# Side-chain changes in a minibinder against the toxin RelE

The site considered here mixes oily and charged chemistry at close quarters. Aromatic and aliphatic side chains lie among lysines, glutamates and glutamines, on a surface built from both helix and strand. A binder has to cover the nonpolar parts without burying polar groups that have no partner. The target is the addiction module toxin RelE, from Bacteria candidate phyla, and the binder is a 90-residue minibinder.

Target sequence: MKFIYTKGFQKSFEKLSPKQQSQVENTLKKFALDPLNIMLKNHALHGKLTGFRAIKAANDLRIVFREEQGYIFVVLINVGTHNQIY

Starting binder: QPLSLNEEAQIRFIEGTVEFLLSGVAKDINVTVKSKGKGKFEMTLTVDGKTYTFEFTIDSTAKDIIKALKARGIKVNEEFSKFILKAEEQ

In silico complex, binder last:
Amino acid sequence: MKFIYTKGFQKSFEKLSPKQQSQVENTLKKFALDPLNIMLKNHALHGKLTGFRAIKAANDLRIVFREEQGYIFVVLINVGTHNQIY
Amino acid sequence: QPLSLNEEAQIRFIEGTVEFLLSGVAKDINVTVKSKGKGKFEMTLTVDGKTYTFEFTIDSTAKDIIKALKARGIKVNEEFSKFILKAEEQ
Repeated sequence: MKFIYTKGFQKSFEKLSPKQQSQVENTLKKFALDPLNIMLKNHALHGKLTGFRAIKAANDLRIVFREEQGYIFVVLINVGTHNQIY
Repeated sequence: QPLSLNEEAQIRFIEGTVEFLLSGVAKDINVTVKSKGKGKFEMTLTVDGKTYTFEFTIDSTAKDIIKALKARGIKVNEEFSKFILKAEEQ
């Protein structure tokens, strides 16, 4: 699995605390091992975010992404809290 | 001849990885990657007024990209380098 880091993800990630950045790192490691791990709560998004998916990095921390080619490539779109994402 | 989906994705992967690695440590970053055919790619990187040319392949990883930048003495964001390596490791 290769991650495609977008500018949107990059800017949002830079604003996270060191703890939140570590949570994202650990989450992406688990995601790369098994993108369908039930604990990640991988689900499709709707409305203005239709075509994207999200996984849970922490209680109020989500990673927005789009998979390509059966998770060979994962485009990282955004990261943040519920209010920052939705 | 048009690029395959895999070739287009590899270009975006290389460009995005380099831009993330240079975030906060370099200015006036310009990254362009083009296919040379047969799974080969040429990256042109302009950073801090200097232009570099790199060769990558369809199989190149984030580790390969980091190694290539450092071999040229290009300063990378070490926190983001560690993040990328850990996020993409098994």

All structures and outcomes below come from a computational model, so they are plausible predictions that remain unverified.

The starting binder meets the target through helix 1, helix 3 and loop residues, including Ile58 and Ser60, whose backbones hydrogen-bond to the target's Lys2. Every change is made in the binder and compared with the running best, initially the starting design.

## Trial 1: S23Q + E88L

The binder's Ser23, in a loop, hydrogen-bonds to the target's Glu14, while Glu88 in helix 3 rests against the target's Phe3. Together, the changes are expected to reduce affinity sharply. The model cannot place the variant reliably, so neither new contacts nor individual blame can be assigned.

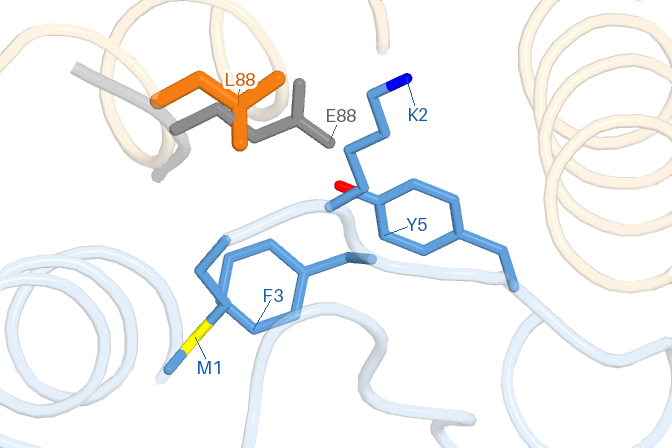
E88L is shown near the target's Lys2, Phe3 and Tyr5, with the old side chain in gray, the new one in orange and target residues in blue. Here and below, any dashes link polar atoms that lie close in one sampled model; only those that persist from model to model count as bonds in the text.

## Trial 2: L5F + E89D

Leu5 in helix 1 only grazes the target's Gln69, and the loop residue Glu89 is similarly distant from the target's Lys29. This pair is expected to hurt. The binding arrangement becomes uncertain, a result that such marginal contacts do not explain.

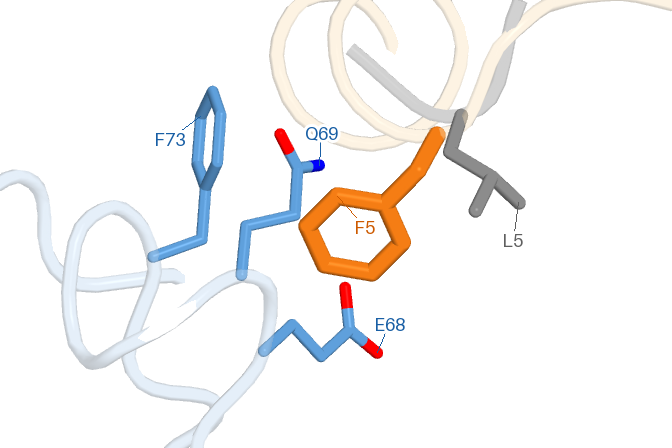
L5F is overlaid on the earlier pose beside the target's Glu68, Gln69 and Phe73.

## Trial 3: F13D + E19Y

Both positions lie in helix 1, where the binder's Phe13 leans on the target's Lys2 and Glu19 brushes the target's Lys7 and Gln10. The changes are expected to hurt badly, and no dependable complex emerges. Aspartate might seem a natural partner for lysine, but it gives up a ring that can cover the lysine's hydrocarbon stem. That loss may matter, although E19Y could also contribute.

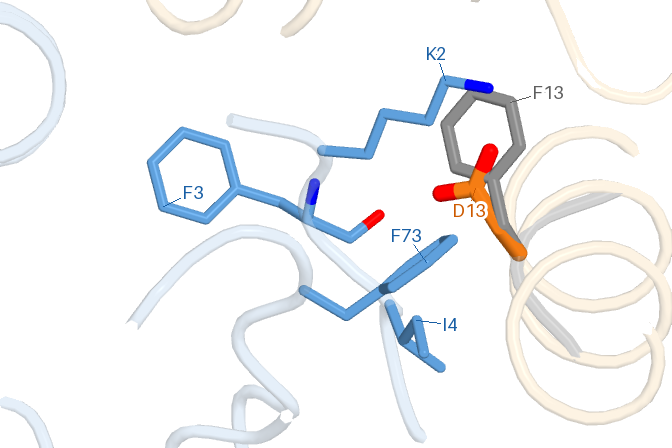
F13D appears on the earlier pose with the target's Lys2, Phe3, Ile4 and Phe73.

## Trial 4: R12I

Arg12 in helix 1 lies against the target's Ile4 and forms a salt bridge with its Glu68, though it also sits near the like charge of its Arg66. Isoleucine here is expected to reduce affinity greatly, and the model no longer settles on a placement. The salt bridge and the arginine's long reach probably outweigh any repulsion, and a short, branched hydrocarbon can supply neither.

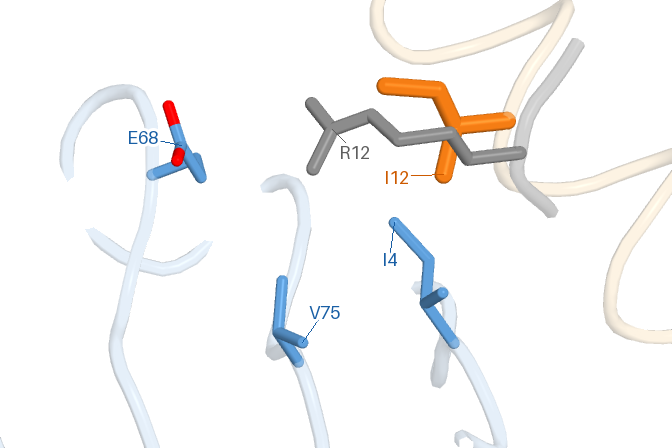
R12I is shown with the target's Ile4, Glu68 and Val75.

## Trial 5: F13Q + E19K

Here the binder's Phe13, against the target's Lys2, becomes a neutral amide, and Glu19, at the fringe of the target's Lys7 and Gln10, reverses its charge. The pair is expected to hurt considerably, leaving the complex unresolved. Both polar replacements for Phe13 accompany large predicted losses, which suggests that the ring matters, but neither is tested apart from a change at position 19.

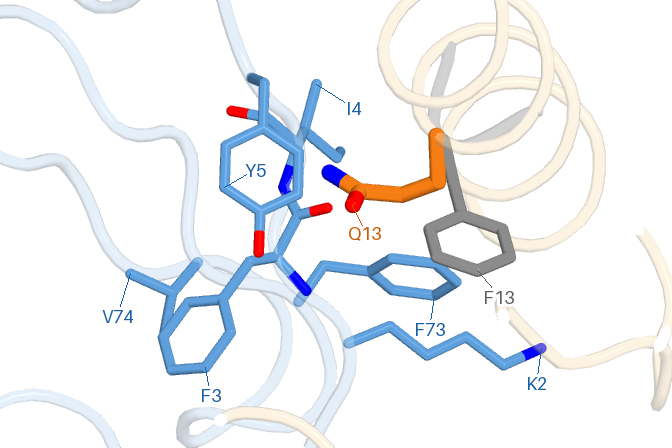
F13Q is superimposed on the earlier pose near the target's Lys2, Ile4 and Phe73.

## Trial 6: F83M + E88D

The binder's Phe83, in helix 3, nestles among the target's Tyr5, Phe13, Val24, Glu25 and Leu28, while Glu88 touches the target's Phe3. The changes are expected to reduce affinity substantially. Without a trustworthy structure, the cause could be the lost ring, the shortened acid or both.

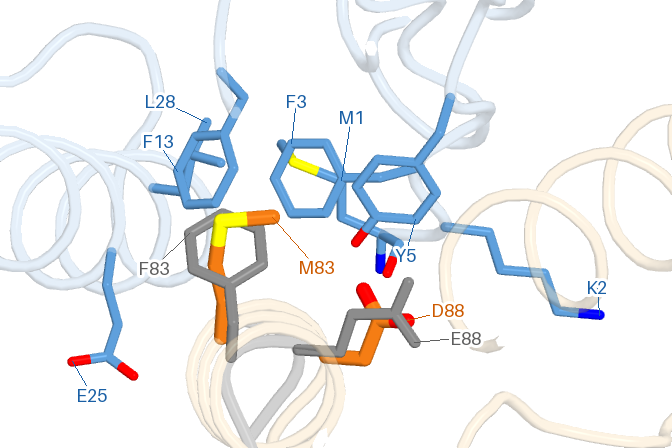
F83M + E88D is shown with the target's Phe3, Tyr5, Phe13, Glu25 and Leu28.

## Trial 7: F83L

This change alters only the binder's Phe83, in the largely nonpolar patch around the target's Tyr5, Phe13, Val24 and Leu28. Leucine is expected to hurt, and the variant's position is uncertain. Since leucine is also hydrophobic, the patch probably needs the size and flat face of a ring as well.

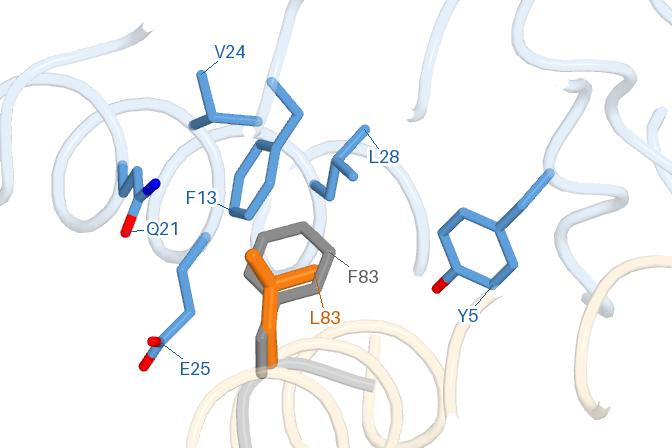
F83L is laid onto the earlier pose among the target's Tyr5, Phe13, Val24 and Leu28.

## Trial 8: A87Y

Ala87, one turn further along helix 3, sets its methyl group against the target's Leu28. Tyrosine is expected to cause a steep reduction in affinity. No reliable arrangement is found, perhaps because a long, rigid phenol cannot fit where the two helices approach closely.

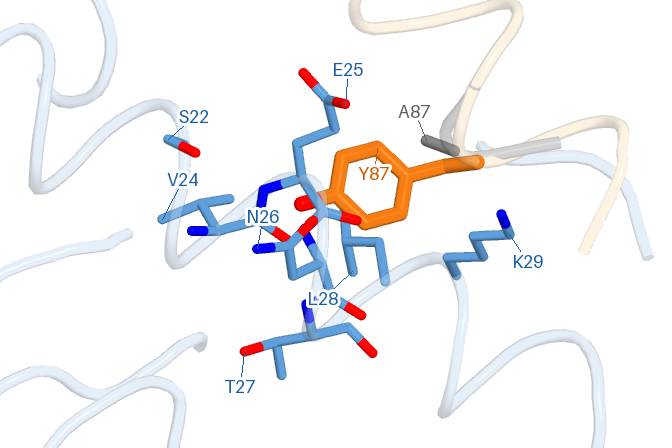
A87Y is overlaid on the earlier pose near the target's Glu25, Leu28 and Lys29.

## Trial 9: N6V + A9Y

In helix 1, Asn6 lightly brushes the target's Gln69 and Phe73, and Ala9 sits against that same Phe73. The pair is expected to reduce affinity. The binder docks differently, with Val6 against the target's Glu14 and Tyr9 touching the target's Tyr5, Gln10 and Phe13 while hydrogen-bonding to its Glu25. Tyrosine may be too bulky for the original position, although the two changes are not separated.

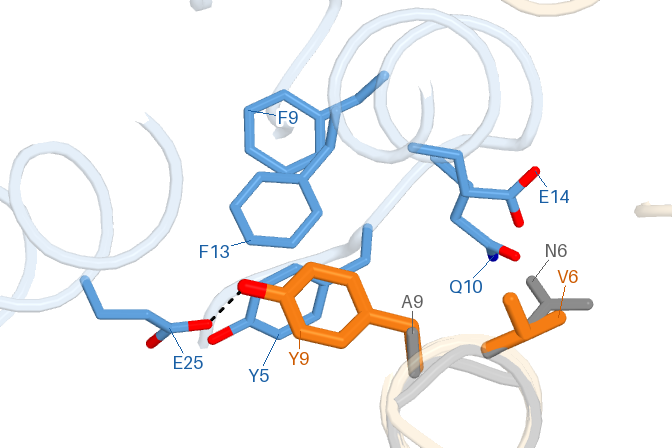
N6V + A9Y is shown with the old binder laid onto the new pose, beside the target's Tyr5, Phe13, Glu14 and Glu25.

## Trial 10: F83V + E88Q

Valine replaces the binder ring that lies among the target's Tyr5, Phe13, Val24, Glu25 and Leu28, and glutamine neutralizes the acid beside the target's Phe3. These changes are expected to hurt, and the model is unsure where the binder sits. An underfilled patch would agree with the leucine result, though E88Q may play a part.

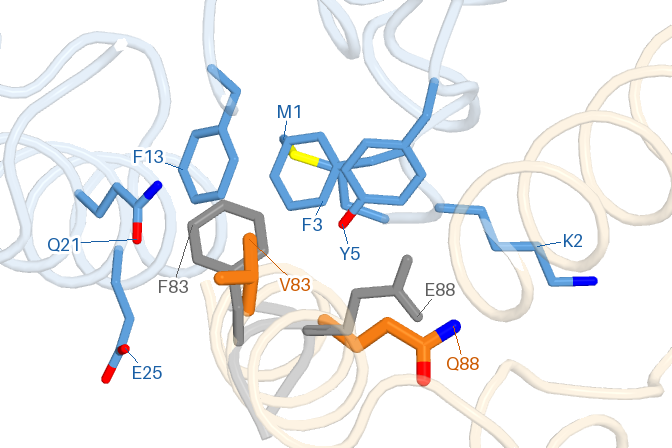
F83V + E88Q appears on the earlier pose with the target's Phe3, Tyr5, Phe13 and Glu25.

## Trial 11: S23R

The binder's Ser23 reaches the target only through its hydrogen bond to Glu14. Arginine is expected to enhance affinity greatly, and this variant becomes the running best. Arg23 forms a salt bridge with Glu14, hydrogen-bonds to the target's Gln10, and lies along Gln10, Lys11 and Glu14. Its length and positive tip probably suit this polar helix face, enough to outweigh a lost salt bridge between the binder's Lys86 and the target's Glu25.

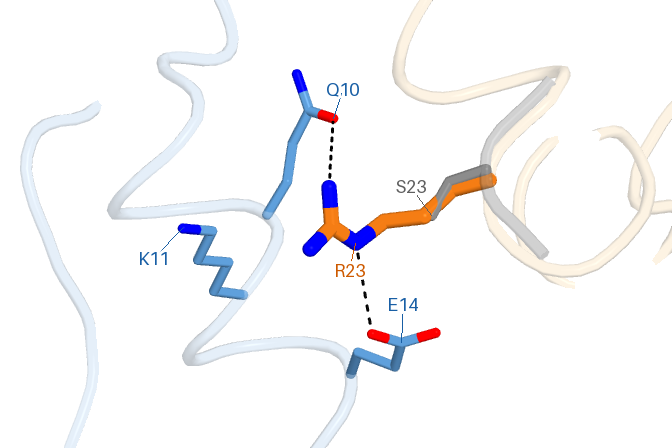
S23R is shown with the target's Gln10, Lys11 and Glu14.

## Trial 12: F83M

With Arg23 in place, the binder's Phe83 still contacts the target's Tyr5, Phe13, Val24, Glu25 and Leu28. Methionine alone is expected to hurt severely. It keeps Phe13 and Glu25 but loses Tyr5, Val24 and Leu28. Like leucine and valine, this slimmer side chain seems unable to span the patch as the ring does.

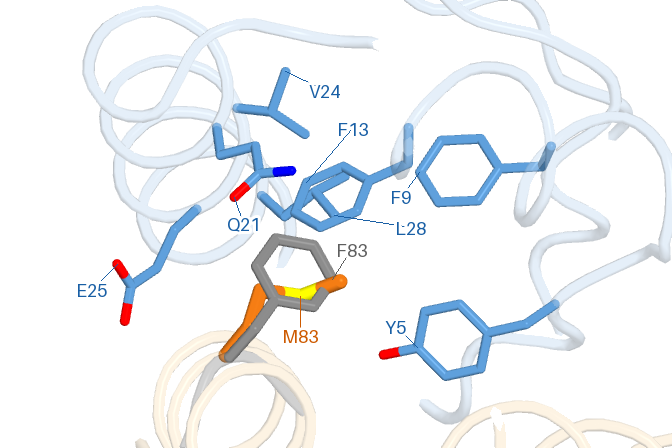
F83M is shown among the target's Tyr5, Phe13, Val24, Glu25 and Leu28.

## Trial 13: F20R + E88D

Phe20 in helix 1 covers the target's Tyr5, Phe9, Gln10 and Phe13, and Glu88 adjoins the target's Phe3. The pair is expected to reduce affinity heavily. The binder adopts another orientation, in which Arg20 touches the target's Ile4 and Phe73 and pairs with its Glu68, while Asp88 rests on the target's Lys7 and hydrogen-bonds to its backbone. A charge is probably unwelcome in the aromatic cluster, though E88D may share responsibility.

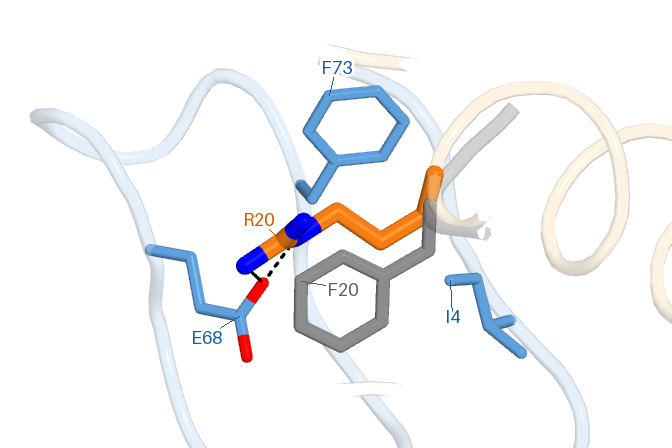
F20R is shown with the target's Ile4, Glu68 and Phe73, the old binder being laid onto the new pose.

## Trial 14: D59K + A87I

The loop residue Asp59 scarcely reaches the target's Lys2, while Ala87 now touches the target's Phe3 and Leu28. These changes are expected to help, and both join Arg23 in the running best. Lys59 remains peripheral, whereas Ile87 keeps the alanine's contacts and adds the target's Tyr5 and Glu25. The binder's Lys86 regains its salt bridge with Glu25, and Phe83 loses touch with Tyr5. Isoleucine plausibly fills space that alanine leaves empty and tyrosine would overfill, but its contribution is not isolated.

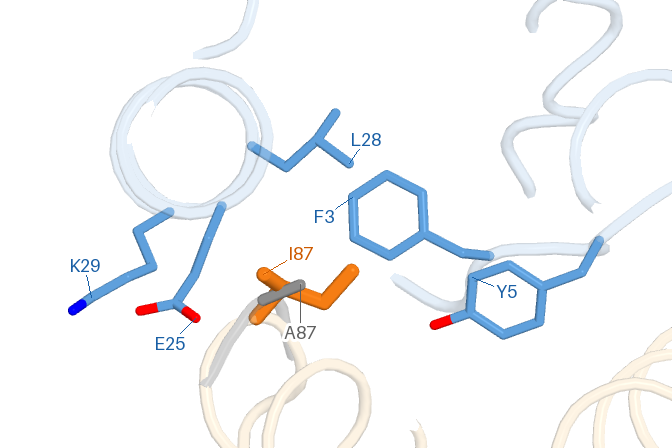
A87I is shown with the target's Phe3, Tyr5, Glu25 and Leu28.

## Trial 15: Q10V + G16F

In helix 1, the binder's Gln10 hydrogen-bonds to the target's Lys2, and Gly16 just skims the target's Tyr5 and Gln10. This pair is expected to hurt a great deal. Val10 gives up the hydrogen bond and only grazes the target's Phe73, while Phe16 presses against the target's Ile4, Tyr5 and Thr6. Elsewhere, the binder's Asn6 loses a hydrogen bond to the target's Gln69, Phe20 leaves Phe9, and Arg23 no longer rests against Glu14. The added ring may wedge helix 1 away, compounding the loss of the amide.

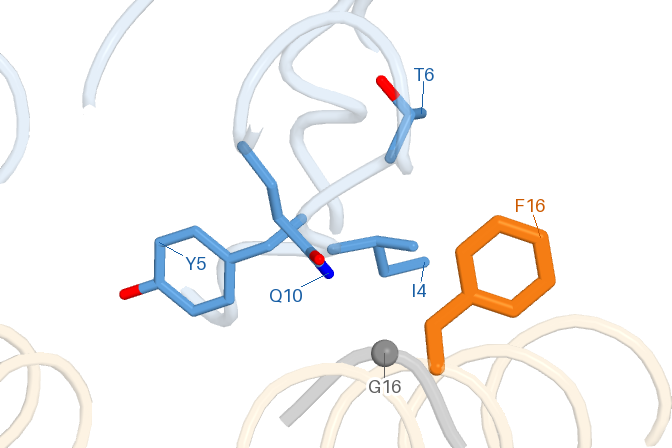
G16F is shown beside the target's Ile4, Tyr5, Thr6 and Gln10.

## Trial 16: E79K + K86S

On helix 3, Glu79 has no persistent partner, while Lys86 lies against the target's Glu25 and forms a salt bridge with it. The changes are expected to enhance affinity, and both enter the running best. Lys79 hydrogen-bonds to the target's Gln21, and Ser86 stays against Glu25, now through a hydrogen bond. The salt bridge thus appears dispensable here, though either change could account for the gain.

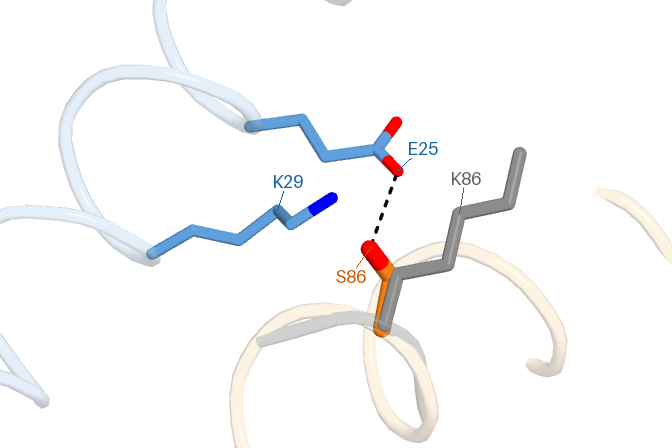
K86S is shown with the target's Glu25 and Lys29.

## Trial 17: L5I + F80H

Leu5 makes glancing contact with the target's Gln69, and Phe80 in helix 3 rests on the target's Phe13 and Glu14. The pair is expected to leave affinity essentially unchanged, so the running best stands. Ile5 settles against Gln69, while His80 retains only a faint contact with Phe13. The binder's Phe83 and Gln90 gain contacts with the target's Leu28 and Leu33, respectively, so gains and losses may cancel.

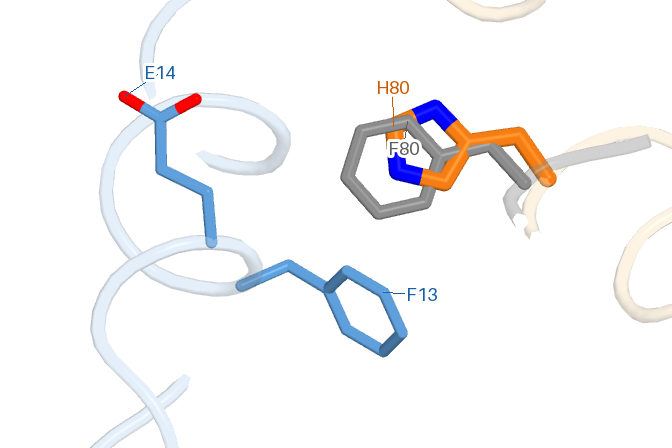
F80H is shown with the target's Phe13 and Glu14.

## The resulting design

The best design overall comes from trial 16 and carries S23R + D59K + E79K + K86S + A87I. Its interface is modelled with confidence, and its predicted affinity is far above that of the starting binder.

Final binder: QPLSLNEEAQIRFIEGTVEFLLRGVAKDINVTVKSKGKGKFEMTLTVDGKTYTFEFTIKSTAKDIIKALKARGIKVNEKFSKFILSIEEQ

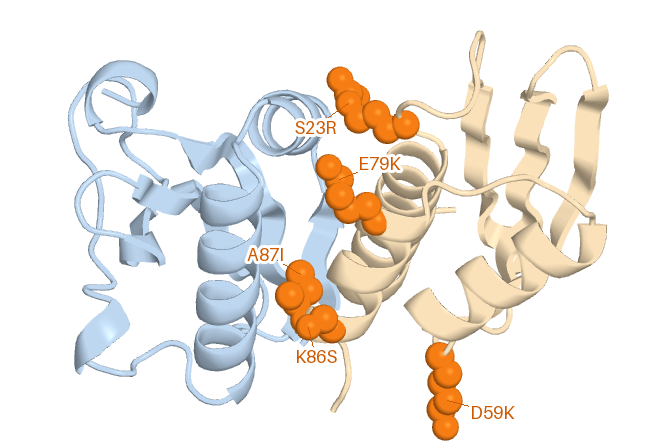
The whole final complex is shown with the target in pale blue, the binder in pale orange and side chains that differ from the start as orange spheres.

## What this target wants from a binder

The predictions favor aromatic cover for the target's nonpolar patch around Tyr5, Phe13 and Val24. Phenylalanine at binder position 83 has the firmest support, while Phe20, and the binder's Phe13 beside the target's Lys2, are supported only by paired changes. Position 87 appears to suit a medium-sized branched hydrocarbon such as isoleucine.

Around this core, the predictions favor arginine at position 12 for the target's Glu68 and at position 23 for its Glu14. Hydrogen bonds complete the modelled interface, from the binder's Gln10 and the backbones of Ile58 and Ser60 to the target's Lys2, from Lys79 to Gln21, and from Ser86 to Glu25. Position 80 may tolerate histidine, while Glu88 is never changed alone and its importance remains open.

The predictions argue against aliphatic replacements at position 83, isoleucine at 12 and tyrosine at 87. More tentatively, they disfavor polar side chains at 13 and 20 and bulky rings at 9 and 16, where new contacts come at the expense of the existing fit.